Side-chain replacements in a minibinder for a bacterial AAA family ATPase

Target, a bacterial AAA family ATPase: MAKVIMTCGNLCSGKSTYAEKLGKELRAVVLSIDELMTTVLGRELGDMHDEYVRRCEQYLYKKAAETALAGTDVIIDWGFWKKAQRGYAREFFRQQGIDCEFHYIAVSNEEWERRIAARNAEVLNGRSDVYHIDSGLLEKFRTMFEEPDRQEMDMWIE

Starting minibinder: ELSLYELYDKMDPDNVSEEEIEIARKLYSQISKNMKYFADEYDIYSFLYKARKKVEEILIKAAQ

Predicted complex (target, then binder):
């Protein structure tokens, strides 16, 4: 029976790289919300941003279910930052008799901060300036991500 | 000592001191810069967009 694998990870956790590698290994369809939104809607959606994210998630849940029921493994590639979001996804697939699992890509706070700094340096390519992210902003990003319990995850990637 | 984003959490657009107005100007500049850096991070964009809207409201009211 085909299954749905959902990735869970904070900004810069390597989540999408993991999803791509696993998709090749399983010959799974990778469904990326970033790809969908960038392709169809663009960026900086302003007041409509949250509504379009919600609509895209609904669409991708339906497509994931269709694909799994057709016999093809699926990987849903987005962060699943909130516990409520993760609970909703499990219930959505359970109600349809579809096996699903969560894979958490764990990164230490120290490594996470290092990766964010490196990402910002890459954005500024060719500049001598190093963007220093305010510590309060980093804490906001950290608290926006609701870390899962080990019992909540089917795979814990350290 | 509170960071800019900790101060942001405590701001009420309907009751802002002159000191908070200067903090709001600093916040607006930093948020706008971060929106550029995180434009394709949808959870981050959502937070930053809403934060800038709150700060804009503060600055608009201060100009009246």
């Amino acid at each position: 029976m085909a299954k749905v694998i959902m990735t869970c990870g904070n900004l810069c956790s390597g989540k999408s790289t993991y999803a791509e590698k696993l998709g090749k290994e399983l010959r799974a369809v990778v469904l990326s919300i970033d790809e969908l939104m960038t392709t169809v809607l663009g960026r900086e959606l302003g007041d409509m941003h949250d509504e379009y994210v919600r609509r895209c998630e609904q669409y991708l849940y339906k497509k994931a279910a269709e694909t799994a029921l057709a016999g093809t493994d699926v990987i849903i590639d987005w962060g699943f930052w909130k516990k409520a979001q993760r609970g909703y996804a499990r219930e959505f697939f359970r109600q349809q008799g579809i096996d699903c699992e969560f894979h958490y890509i764990a990164v230490s706070n120290e490594e996470w901060e290092r990766r964010i700094a490196a990402r910002n340096a890459e954005v500024l390519n060719g500049r001598s300036d190093v963007y220093h992210i305010d510590s309060g902003l980093l804490e906001k990003f950290r608290t926006m991500f609701e870390e899962p319990d080990r019992q909540e995850m089917d795979m814990w990637i350290e | 000592e509170l960071s800019l984003y900790e101060l942001y959490d405590k701001m009420d657009p309907d009751n802002v001191s002159e000191e908070e107005i200067e903090i709001a100007r600093k916040l607006y500049s930093q948020i706008s810069k971060n929106m550029k850096y995180f434009a394709d991070e949808y959870d981050i964009y959502s937070f930053l967009y809403k934060a800038r809207k709150k700060v804009e409201e503060i600055l608009i009211k201060a100009a009246q």

All structures and outcomes here are computed predictions, not experimental measurements.

Problem: What does Ser46→Thr in helix 3 do to the starting binder?

Solution: Predicted binding is reduced, so the starting design remains the parent. Ser46 hydrogen-bonds to target Asp50, whereas threonine bonds to target His49 instead. Its extra methyl group may turn the hydroxyl away from the acidic partner.

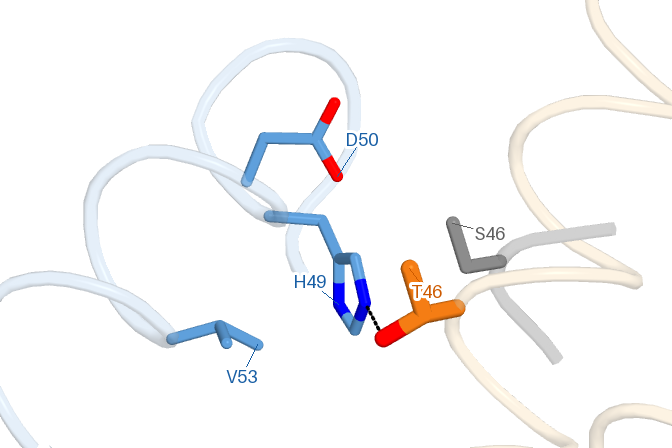
Ser46→Thr beside target His49, Asp50 and Val53, with the old side chain gray, the new one orange and the target's residues blue. Only one of the repeated predictions is pictured each time, with dashes for its possible hydrogen bonds; the text follows the consensus of the predictions, so the two can differ.

Problem: How does the binder fare with Ala24→Leu in helix 2 and Asp43→Glu in helix 3?

Solution: Predicted binding is essentially unchanged, and the parent stays. Neither side chain at position 24 keeps contact with the target, and both acids at position 43 lie against target Trp81.

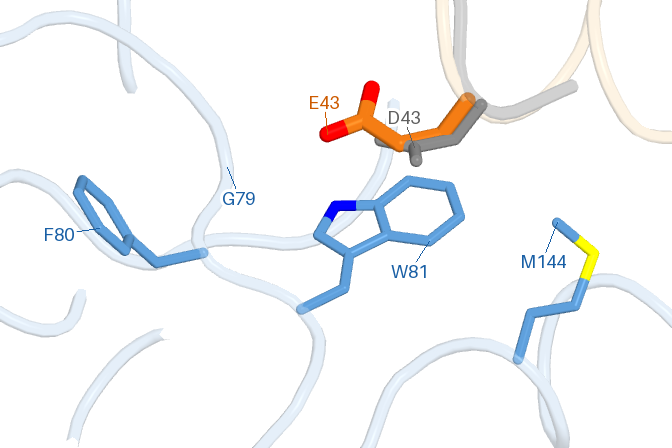
Asp43→Glu with target Phe80, Trp81 and Met144.

Problem: What follows from Ser3→Asn near the N-terminus and Tyr45→Gln in helix 3?

Solution: The pair ranks worse and is dropped. Position 3 only grazes the target either way. Glutamine keeps the tyrosine's contact with target His49 but loses its packing against target Glu44 and its hydrogen bond to the target's Gly46 backbone. Either replacement could be responsible.

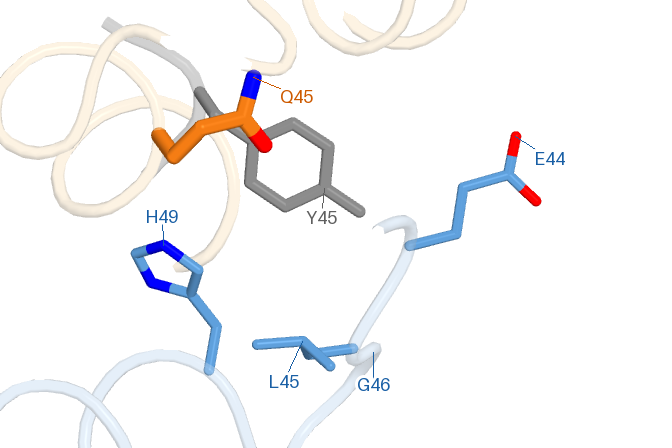
Tyr45→Gln with target Glu44, Gly46 and His49.

Problem: What happens with Asp40→Gly, in the loop before helix 3, and Ile44→Ala, within that helix?

Solution: The calculation favors this design, which becomes the parent. Asp40 forms salt bridges with target Arg43 and Arg119 but sits close to target Asp34, and glycine removes attraction and repulsion alike. Ala44 still touches target Phe141 but no longer target Trp81, while binder Glu41 trades its salt bridge with target Arg119 for one with target Lys15. Smaller residues may let this corner settle more comfortably, though neither can be credited alone.

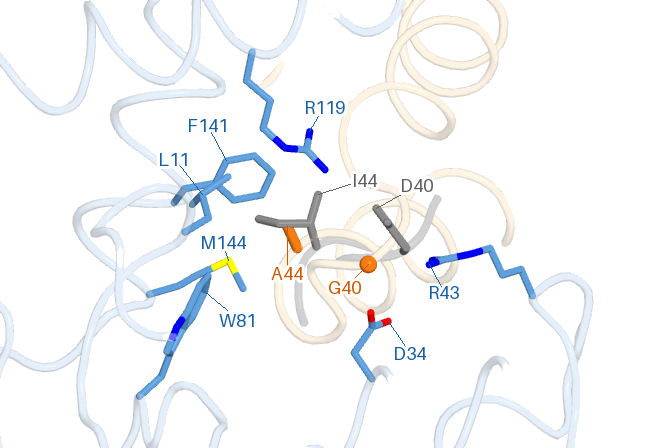
Ile44→Ala and Asp40→Gly with target Asp34, Arg43, Trp81, Arg119 and Phe141.

Problem: What does Asp43→Glu do by itself on this parent?

Solution: It gives a predicted gain and is carried forward. Both acids rest on target Trp81, so the local contacts do not explain the result. Elsewhere, binder Tyr37 gains contacts with target Asn120 and Ile133. The neutral result in the earlier round came with a different parent and an accompanying replacement.

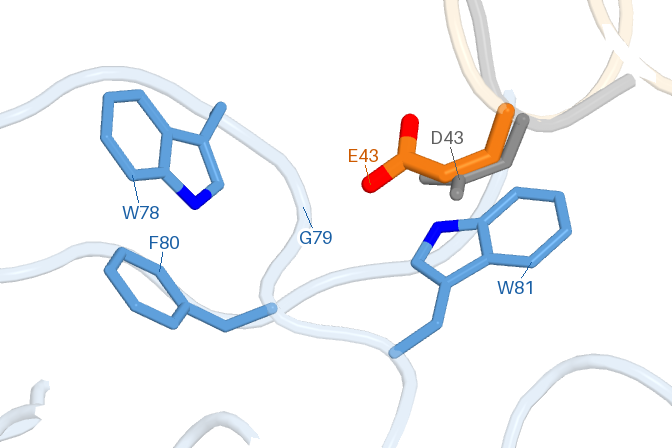
Asp43→Glu with target Trp78, Phe80 and Trp81.

Problem: How does Tyr37→Val in helix 2 compare?

Solution: It ranks about the same and is not adopted. Valine gives up the ring's packing against target Arg119, Val123 and Ile133 and its hydrogen bond to the target's Asn120 backbone. It still touches that asparagine, and its own backbone still bonds to target Arg119, suggesting that the ring is dispensable.

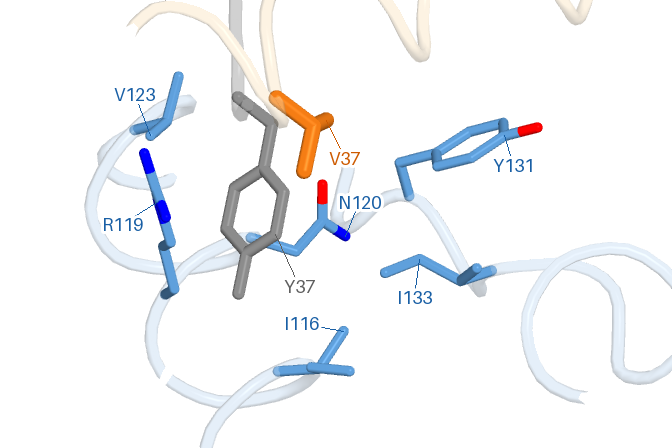
Tyr37→Val with target Arg119, Asn120, Val123 and Ile133.

Problem: What comes of Tyr49→Asp and Lys50→Arg, both in helix 3?

Solution: The design is expected to be a weaker binder, so the parent stays. Tyr49 has no steady contact in this parent, but aspartate puts a negative charge near target Asp47 and Asp50. Arginine also loses the lysine's salt bridge to target Asp50. Both changes plausibly suit this acidic patch poorly.

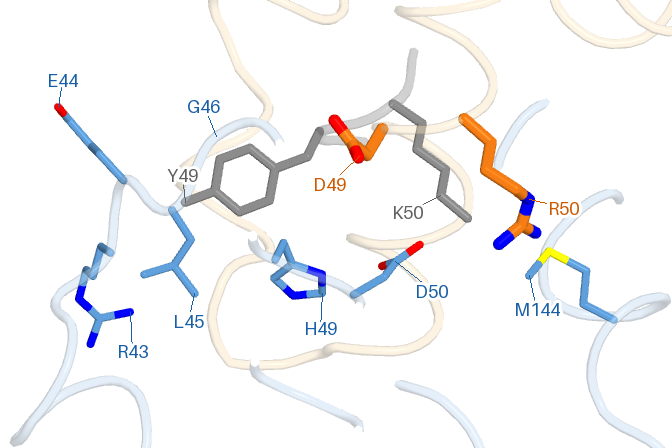
Tyr49→Asp and Lys50→Arg with target Glu44, His49 and Asp50.

Problem: What if Tyr37→Val is combined with Tyr42→Lys in helix 3?

Solution: Predicted binding is improved, and both replacements enter the parent. Lysine's hydrocarbon stretch preserves the tyrosine's packing against target Ile33, Val53 and Trp78, while a salt bridge to target Glu57 replaces hydrogen bonds to target Glu57 and Gln85. Val37 nestles against target Arg119, Asn120, Val123 and Leu124. Since valine alone was neutral on the same parent, the lysine probably drives the gain.

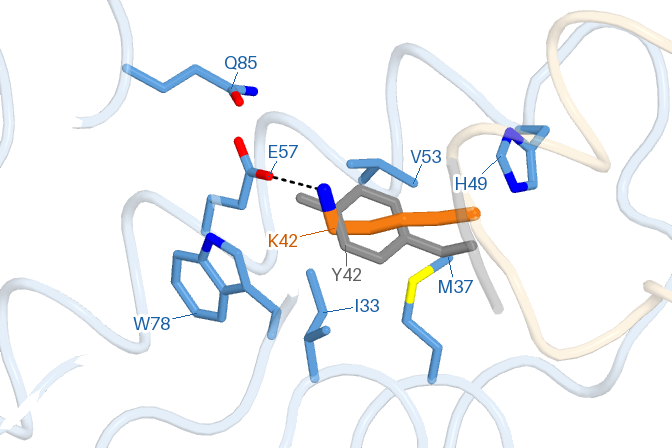
Tyr42→Lys with target Ile33, Val53, Glu57, Trp78 and Gln85.

Problem: How do Lys36→Arg in helix 2 and Tyr45→Ser in helix 3 affect the design?

Solution: Together they rank better, making a new parent. Position 36 merely brushes the target near Val123 before and after. Serine keeps contact with target His49 but sheds the tyrosine's packing on target Glu44 and its bonds to the target backbone. Elsewhere, the backbones of binder Tyr5 and Val37 gain hydrogen bonds to target Asp134 and Arg119, respectively. The ring at position 45 appears unnecessary, but neither replacement is tested alone.

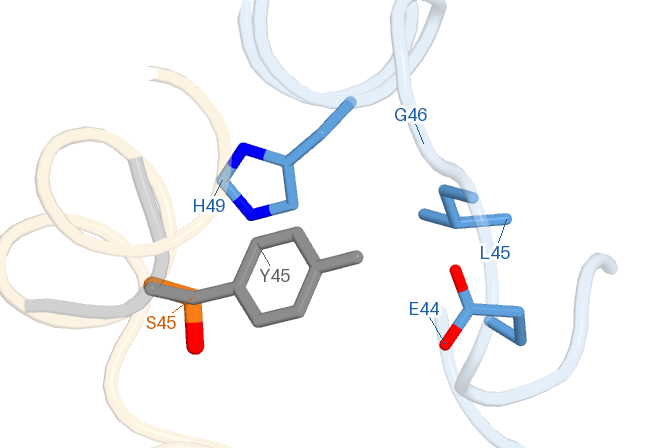
Tyr45→Ser with target Glu44, Leu45, Gly46 and His49.

Problem: What is the effect of Glu41→Tyr in the loop and Arg52→Lys in helix 3?

Solution: A large predicted loss results, and both are discarded. Position 52 keeps its salt bridge to target Glu44. Tyrosine packs against target Leu11, Lys15 and Trp81, among others, but cannot reproduce the glutamate's salt bridges to target Lys15 and Arg119. Losing that charge is the likelier cause.

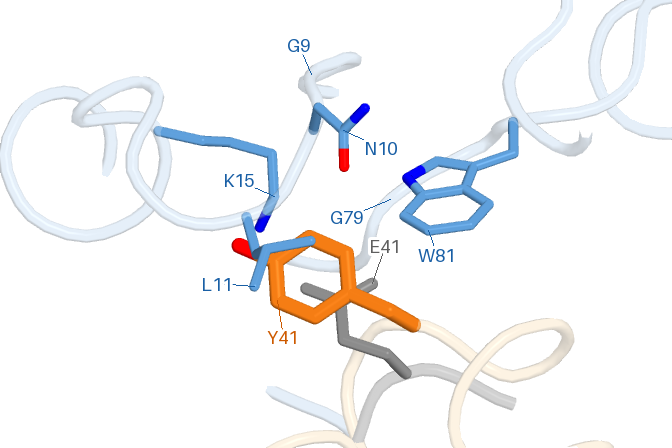
Glu41→Tyr with target Leu11, Lys15 and Trp81, the old binder laid onto the new pose.

Problem: What does Lys50→Arg do alone?

Solution: The calculation disfavors it, and lysine stays. Both residues form a salt bridge with target Asp50, so that contact offers no explanation. Farther away, binder Ser3 and Tyr5 lose hydrogen bonds to the target, which may reflect a subtle change in seating.

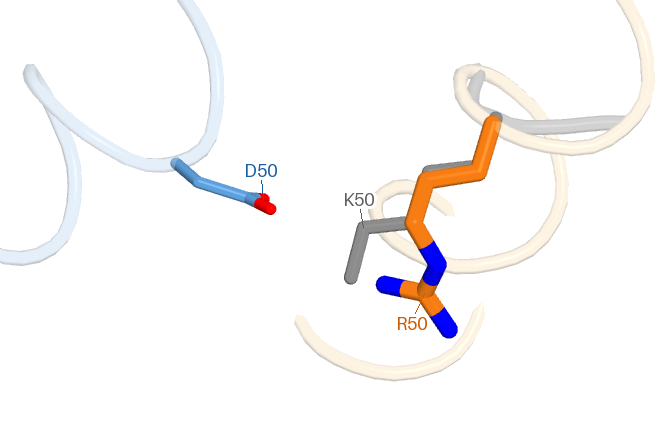
Lys50→Arg with target Asp50.

Problem: How do Lys42→Leu and Phe47→Asn in helix 3 fare?

Solution: The design ranks far worse and is set aside. Leucine still touches target Ile33 and Val53 but loses target Trp78 and the salt bridge to target Glu57. Phe47 covers target Leu137, Lys140 and Met144, whereas the small, polar asparagine touches target Phe141 and Met144. Lost charge pairing and poorer hydrophobic cover could both contribute.

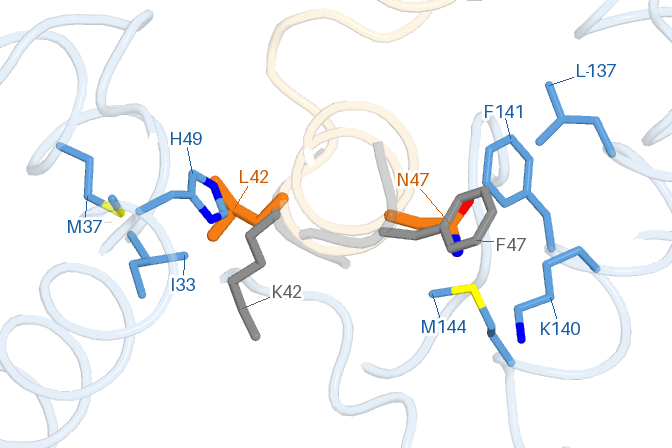
Lys42→Leu and Phe47→Asn with target Ile33, Leu137, Lys140, Phe141 and Met144.

Problem: What does Phe38→Leu in helix 2 change?

Solution: Predicted binding is greatly reduced, so phenylalanine is retained. Its ring fits among target Leu11, Ile116, Ile133 and Phe141, while leucine reaches only the last of these. The binder's N-terminal hydrogen bonds to the target are lost too. This pocket seems to need size and shape as well as hydrophobicity.

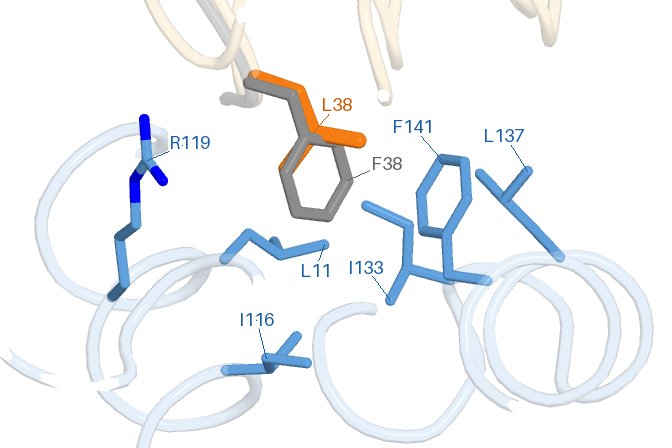
Phe38→Leu with target Leu11, Ile116, Ile133 and Phe141.

Problem: What happens with Gln30→Asn in helix 2?

Solution: A weaker binder is expected, and the parent stands. Glutamine has no steady contact, whereas asparagine touches and hydrogen-bonds to target Tyr131. However, binder Tyr5 loses its backbone bond to target Asp134, and binder Lys50 its salt bridge to target Asp50. The new contact may come at the expense of more useful ones.

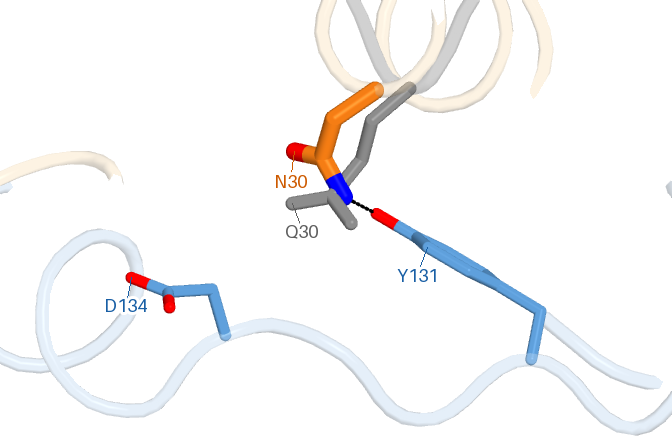
Gln30→Asn with target Tyr131 and Asp134.

Problem: What follows from Ser3→Leu near the N-terminus and Glu43→Pro in helix 3?

Solution: The calculation strongly disfavors the pair, and neither is kept. Leucine cannot make the hydrogen bonds that Ser3 now forms with target Asp134 and the target's Gly136 backbone. Proline still meets target Trp81 but restricts the binder's backbone. The binder shifts on the target, and its Val37 loses the bond to target Arg119. Either replacement might cause this.

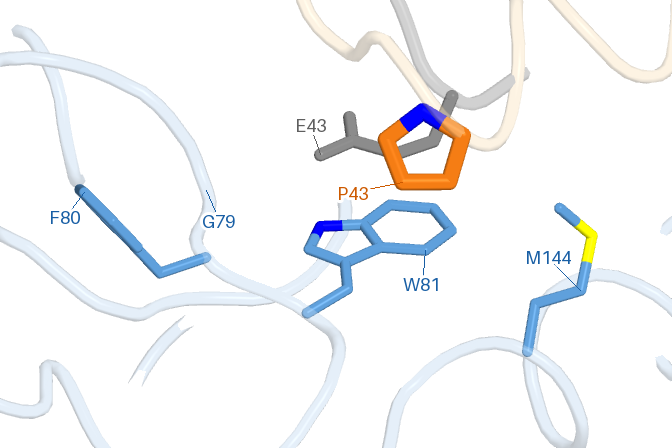
Glu43→Pro with target Phe80, Trp81 and Met144.

Problem: How does Glu43→Ile compare with the parent?

Solution: It brings a predicted loss, so glutamate remains. Isoleucine also lies against target Trp81, but nearby binder Glu41 loses its salt bridge to target Lys15. Aspartate, proline and isoleucine all touch the same tryptophan, so that contact alone cannot explain the preference for glutamate.

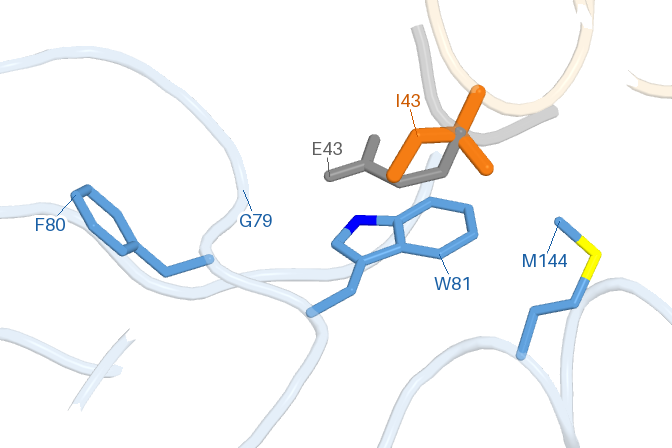
Glu43→Ile with target Phe80, Trp81 and Met144.

The best design comes from round nine and carries Lys36→Arg, Tyr37→Val, Asp40→Gly, Tyr42→Lys, Asp43→Glu, Ile44→Ala and Tyr45→Ser. It ranks far better than the start, with a confidently predicted interface.

Final minibinder: ELSLYELYDKMDPDNVSEEEIEIARKLYSQISKNMRVFAGEKEASSFLYKARKKVEEILIKAAQ

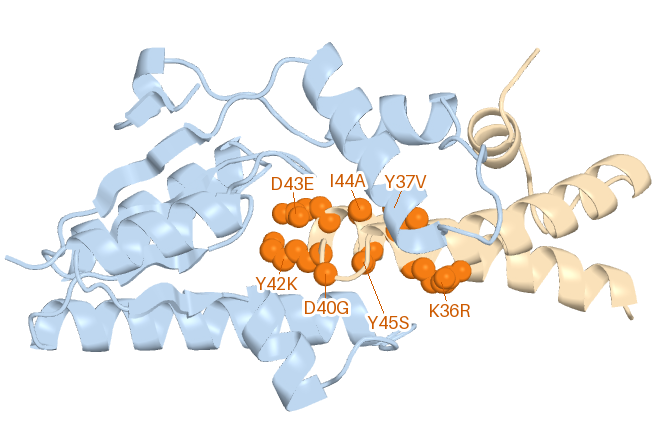
The final complex, with the target pale blue, the binder pale orange and side chains that differ from the start as orange spheres.

The predictions favor a binder that fills the target's hydrophobic pocket with Phe38 and matches the charges nearby. Evidence from paired replacements points to binder Glu41 for target Lys15 and Arg119, binder Lys42 for target Glu57 and its nonpolar neighbors, and binder Phe47 for the surface around target Leu137 and Met144. Single replacements support binder Glu43 against target Trp81, and binder Ser46 and Lys50 facing target Asp50. Small residues are accommodated at binder positions 37, 40, 44 and 45, and binder Ser3 supplies hydrogen bonds at the edge.

The calculations argue against shrinking the binder's Phe38, removing its charges at positions 41 and 42, or placing an acid beside target Asp47 and Asp50. Even conservative replacements can rank worse, and an added contact need not bring a predicted gain.